A histidine on a helix of the target sits amid the site considered here, with lysines, an arginine and valines close by. The target is a DUF6883 domain-containing protein from Prosthecobacter sp., and the binder is a helical miniprotein of 65 residues.

Target sequence: MKLPGSQDAIVEIEKLSDYSLSPDHPVGKHKARVFEASLGLRQDHAEEIQRRLLEAARTYECIATKLTPHGQHYEMDFMFTRAGKSALVRAVWIIRHGEKSPRLVTFHVL

Starting binder: KRTKEEIEEFFDEQADRLLKRFGSSRAVSKFFDLLDEFMENEESDEGEEIYEEIRDFVREVLEND

All structures and binding outcomes here are computer predictions, and none has been measured. Each mutant is built on the baseline, the best design so far, and compared with it. Mutations always refer to the binder.

## Mutant 1

Q: What does F11Y do in the first helix?

A: It is predicted to be deleterious. Binder Phe11 rests against target Val27, while the tyrosine version cannot be placed on the target with confidence. The added hydroxyl may be unwelcome beside a nonpolar side chain. The starting design remains the baseline.

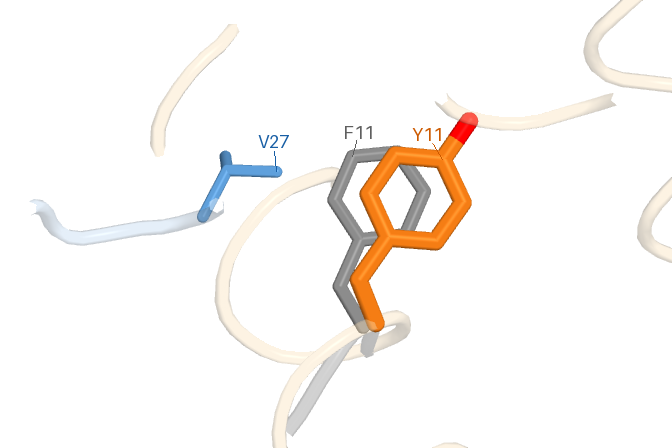
F11Y beside target Val27, with the old side chain in gray, the new one in orange and the target in blue. Only one of the repeated predictions is pictured each time, with dashes for its possible hydrogen bonds; the text follows the consensus of the predictions, so the two can differ.

## Mutant 2

Q: How does D16E, a longer acid, compare?

A: It is predicted to be neutral. Glu16 keeps the salt bridge to target Arg33 and also reaches target His30, while binder Asp36 stops packing against target Lys31. Either acid seems able to serve the arginine, and the baseline keeps Asp16.

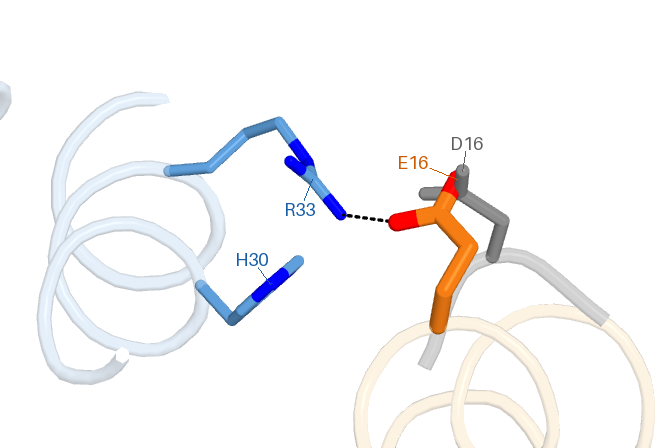
D16E with target His30 and Arg33.

## Mutant 3

Q: What comes of A15F+D16P+L19M+D33Y?

A: Predicted binding is about the same, so none is kept. Phe15 lies against target His30 as alanine did, Pro16 gives up the bridge to target Arg33, and Met19 settles on target Val34. Tyr33 trades target Arg90 and His108 for Lys66 and Val92. Gains and losses may cancel.

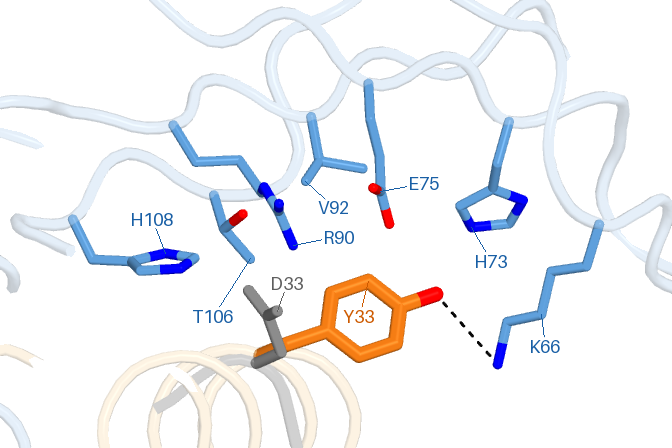
D33Y with target residues including Lys66, Arg90, Val92 and His108.

## Mutant 4

Q: And D33E by itself?

A: This mutant is a better predicted binder and becomes the baseline. Like aspartate, Glu33 pairs with target Arg90, leans on His108 and lies near the like-charged Glu75, but it lacks the hydrogen bond to His108. These contacts do not explain the gain.

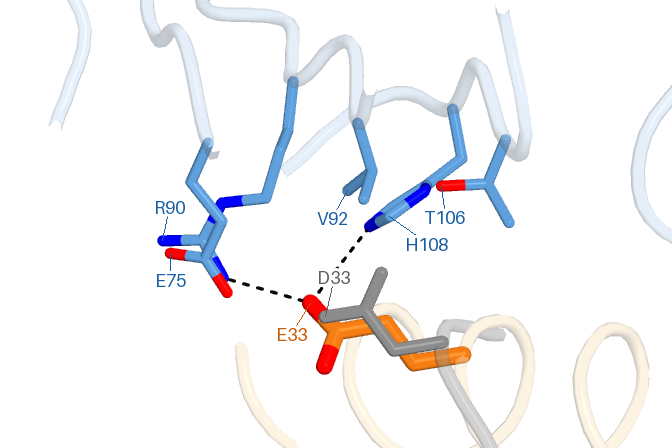
D33E with target residues including Glu75, Arg90 and His108.

## Mutant 5

Q: How does S24E+S25Q+F32L+M39D fare?

A: It is expected to reduce affinity and is discarded. No reliable binding arrangement emerges. In the baseline, the loop serines graze target Leu110, Phe32 sits on target His30, Lys31 and Val34, and Met39 covers target Tyr19 and Val27. An acid facing that last, largely nonpolar patch could be costly, but no mutation is isolated.

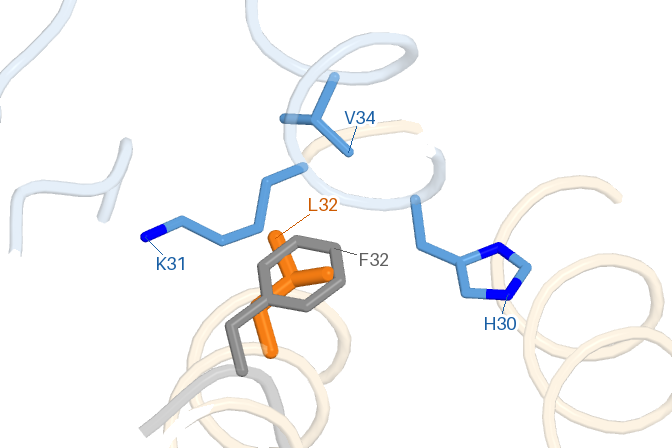
F32L, one of this mutant's changes, with target His30, Lys31 and Val34.

## Mutant 6

Q: What happens with F32L alone?

A: It is predicted to be beneficial and joins the baseline. Leu32 touches the same target residues as phenylalanine: His30, Lys31 and Val34. A smaller, branched hydrophobic side chain may fit this helix face more comfortably. The previous mutant's loss therefore probably involves its other mutations.

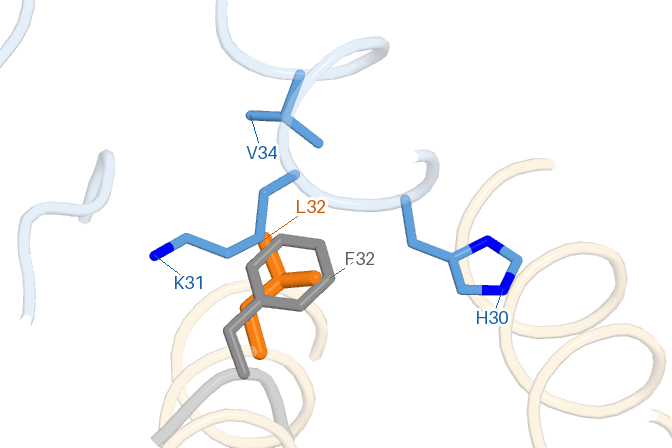
F32L with target His30, Lys31 and Val34.

## Mutant 7

Q: What is the effect of A15E+S29Y?

A: The pair is predicted to bind far worse, with no dependable model of the complex, and is dropped. Binder Ala15 had nestled against target His30, while Ser29 had hydrogen-bonded to the backbone of target Val109 and touched Leu110. Burying a charge or crowding that backbone could each be responsible.

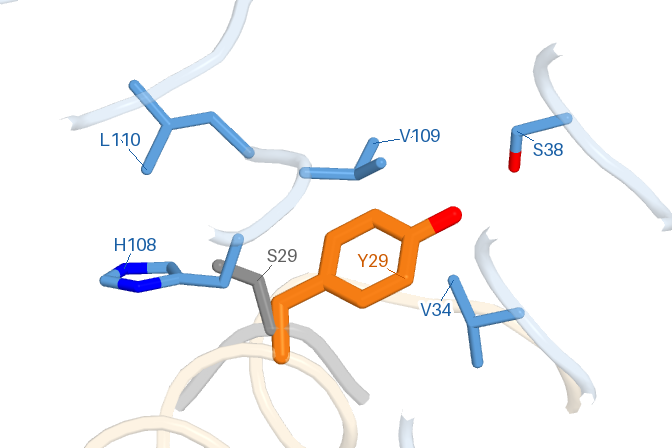
S29Y with target residues including Val109 and Leu110.

## Mutant 8

Q: Where does A15G+S24L+L32Q+M39I lead?

A: It is a much poorer predicted binder, its position on the target is uncertain, and the baseline stands. Gly15 removes the methyl group that met target His30 and may loosen the helix. Gln32 puts a polar amide where leucine met target His30, Lys31 and Val34. Changes at Ser24, near target Ser38, and Met39, on target Tyr19 and Val27, may also contribute.

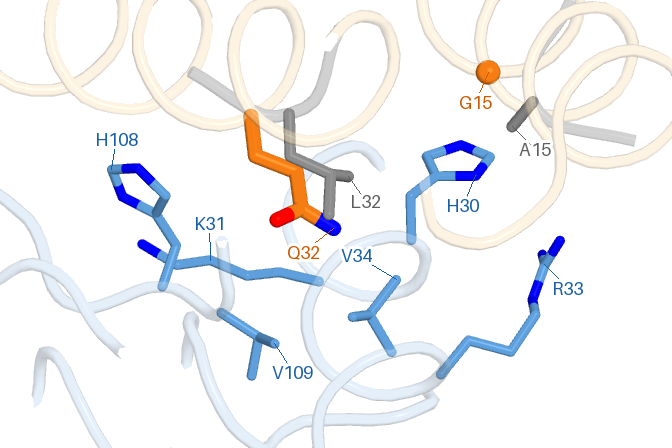
L32Q and A15G with target residues including His30, Lys31 and Val34.

## Mutant 9

Q: What about D16E+L19E+E33K+L35M?

A: This set is predicted to be deleterious and is not kept. Glu16 and Glu19 both engage target His30 and Arg33, but Lys33 replaces the salt bridge to target Arg90 with a like-charge encounter. Met35 keeps target Val27 and loses His30, as binder Asp12 also loses its packing there. Repulsion from Arg90 is a plausible, unproven cause.

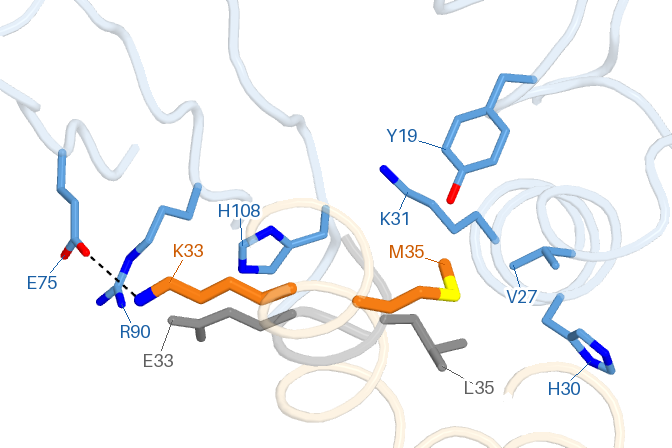
E33K and L35M with target residues including Val27, His30 and Arg90.

## Mutant 10

Q: How does E8L+E37K+M39N+E63K compare?

A: It is expected to enhance affinity, and all four mutations enter the baseline. Leu8 offers target Pro26 a nonpolar partner in place of an acid. Lys37 forfeits the bridge to target Lys66, and Asn39 keeps target Tyr19 but, like binder Phe11, lets go of Val27. Lys63 makes no lasting contact. Leu8 may help, though the contacts do not settle the credit.

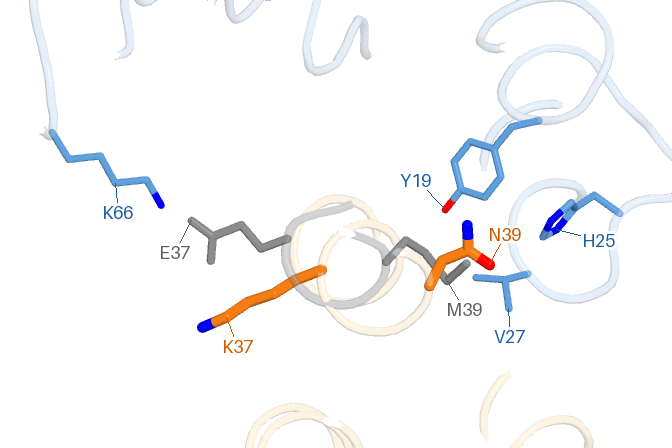
M39N and E37K with target Tyr19, His25, Val27 and Lys66.

## Mutant 11

Q: What does lengthening an acid with D12E do?

A: The mutant is predicted to bind worse, so Asp12 stays. Glu12 still pairs with target Lys29 and lies against His30, but the hydrogen bond to His30 disappears. The shorter aspartate seems to hold its carboxylate where it can serve both partners.

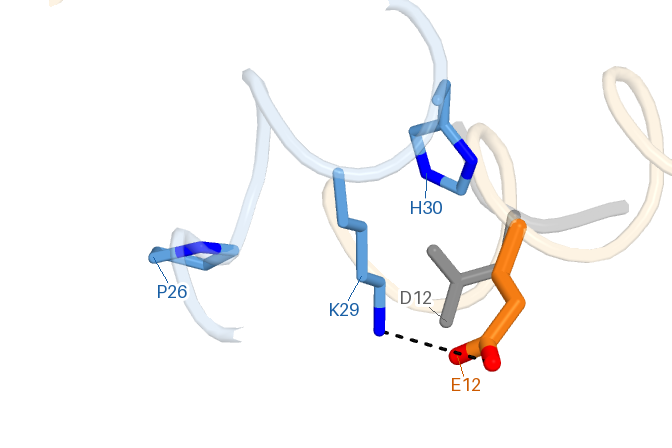
D12E with target Pro26, Lys29 and His30.

## Mutant 12

Q: How does A15L fare?

A: It is expected to reduce affinity sharply, and Ala15 is retained. Leu15 still meets target His30, while contacts shift at binder Phe11, Asp36 and Asn39. Leucine may nudge the helices out of place. Size alone cannot be the rule, since Phe15 appeared in a neutral mutant, albeit with other changes.

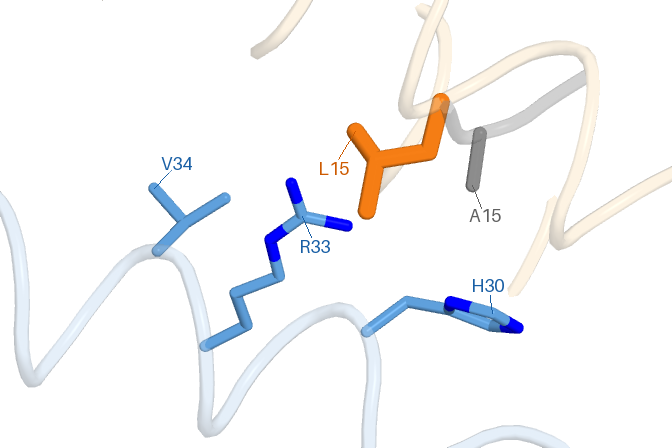
A15L with target His30, Arg33 and Val34.

## Mutant 13

Q: What follows from L19Y+D36E?

A: The pair is predicted to be neutral, leaving the baseline unchanged. The binder's new Tyr19 extends leucine's contact with target Arg33 to Val34. Glu36 keeps the salt bridge to target Lys31, hydrogen-bonds to Thr106, and bonds to target Tyr19 through a backbone atom. The longer acid appears to do much the same job.

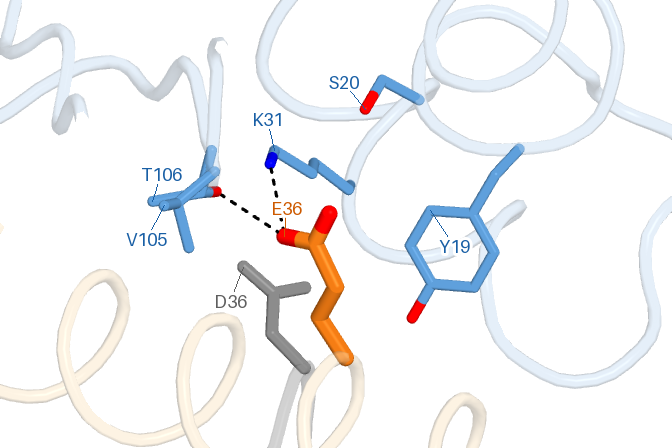
D36E with target residues including Tyr19, Lys31 and Thr106.

## Mutant 14

Q: What results from S29E+L32W?

A: Predicted binding is far worse, and both are rejected. Glu29 gains a salt bridge to target Arg90, and Trp32 adds target His108 to leucine's partners. Meanwhile, binder Arg26 approaches target Asp77 and the like-charged Arg90, and binder Asp36 stops packing on target Tyr19. The larger side chains may shift the second helix, so new contacts need not mean a better fit.

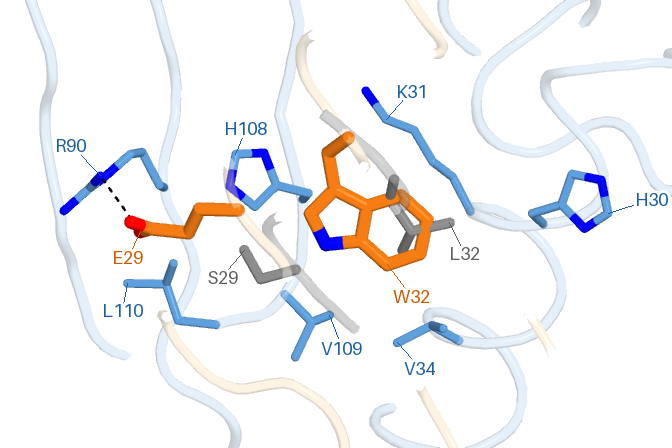
L32W and S29E with target residues including His30, Val34, Arg90 and His108.

## Mutant 15

Q: What does the loop mutation S44T do?

A: It is predicted to be neutral and is not adopted. Neither serine nor threonine makes a persistent contact with the target here, so an extra methyl group probably has little to act on.

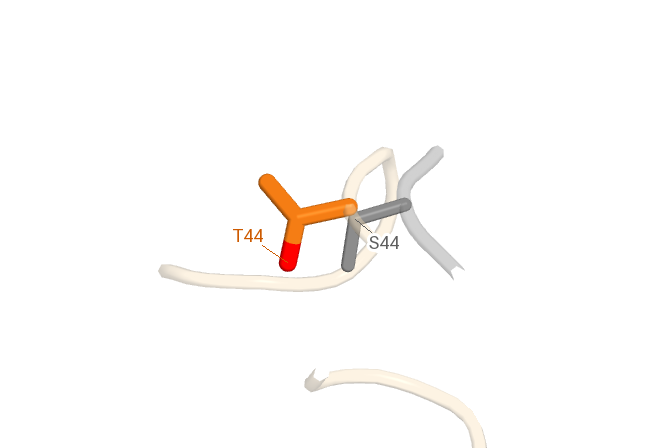
S44T, with no target residue close enough to be drawn.

## Mutant 16

Q: How does L19E+N39H compare?

A: It is a much poorer predicted binder, so the baseline holds. His39 touches target Tyr19 just as asparagine did. Glu19 loses leucine's contact with target Arg33, binder Asp16 loses its bridge to that arginine, and Asp12 no longer packs against target His30. Another acid may unsettle this already acidic helix face, though His39 could share the blame.

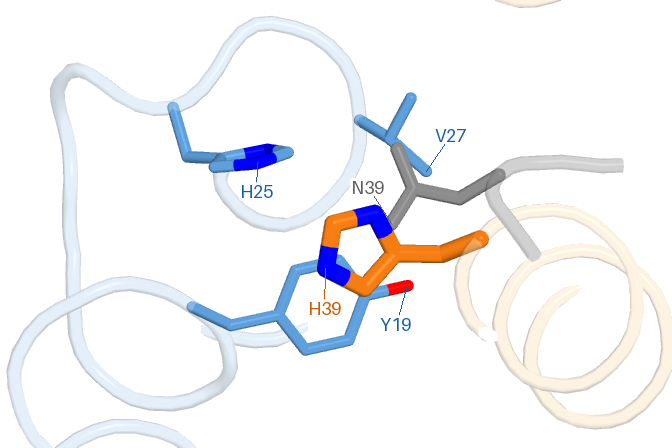
N39H with target Tyr19, His25 and Val27.

## Mutant 17

Q: What comes of F38W+D65N?

A: The pair is predicted to be beneficial and is carried forward. Trp38 reaches target Val27, which phenylalanine did not steadily touch. Binder Asn39 also meets Val27, and Ser24 hydrogen-bonds to target Ser38. Position 65 has no stable target contact before or after, so the larger ring is the likelier contributor, although it is not tested alone.

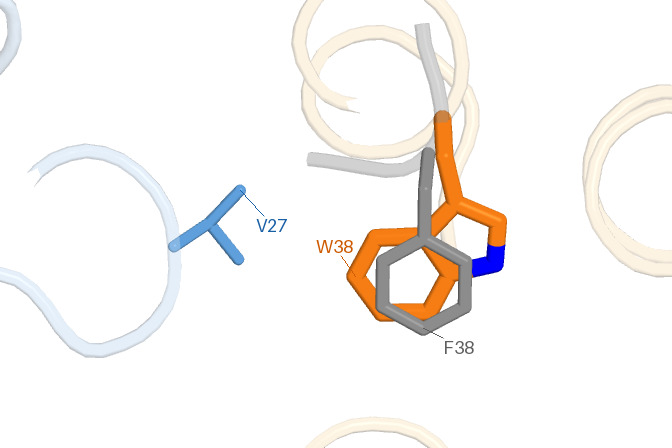
F38W with target Val27.

## The resulting design

The best design overall is mutant 17, which carries E8L+F32L+D33E+E37K+F38W+M39N+E63K+D65N. It is predicted to bind far better than the starting design, and its interface is modelled with confidence.

Final binder: KRTKEEILEFFDEQADRLLKRFGSSRAVSKFLELLDKWNENEESDEGEEIYEEIRDFVREVLKNN

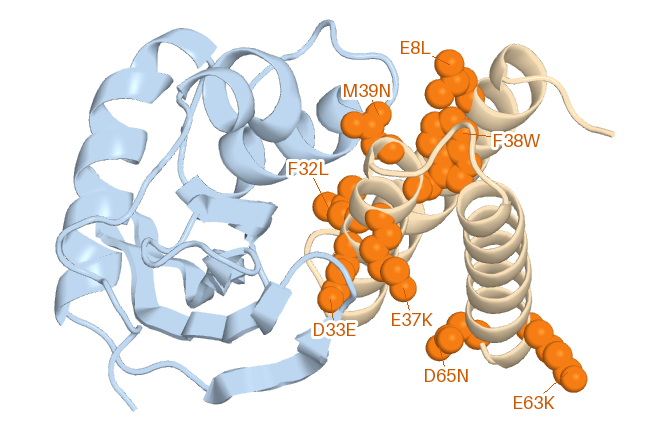
The final complex, with the target in pale blue, the binder in pale orange and the side chains that differ from the start as orange spheres.

## What the target wants

The predictions favor a binder that surrounds target His30 with close-fitting side chains. Binder Asp12 hydrogen-bonds to it and pairs with target Lys29, while Ala15, Leu32 and Leu35 pack against it. Leucine is preferred to phenylalanine at binder position 32, which also covers target Lys31 and Val34.

Acids suit the nearby positive charges: binder position 16 faces target Arg33, and position 36 bridges to target Lys31 while hydrogen-bonding to Tyr19. Both appear to tolerate aspartate or glutamate. Glutamate is favored over aspartate at binder position 33, although it is not among the steady contacts of the final model.

At the edges, the favored design sets Leu8 on target Pro26, and Leu35, Trp38 and Asn39 around target Val27. Binder Ser24 and Ser29 supply small hydrogen-bonding groups to target Ser38 and the Val109 backbone.

The predictions argue most directly against leucine at binder position 15, glutamate at 12 and tyrosine at 11. With less certainty, since these come only in combinations, they also disfavor glutamate at 19, larger residues at 29, tryptophan or glutamine at 32, and lysine at 33.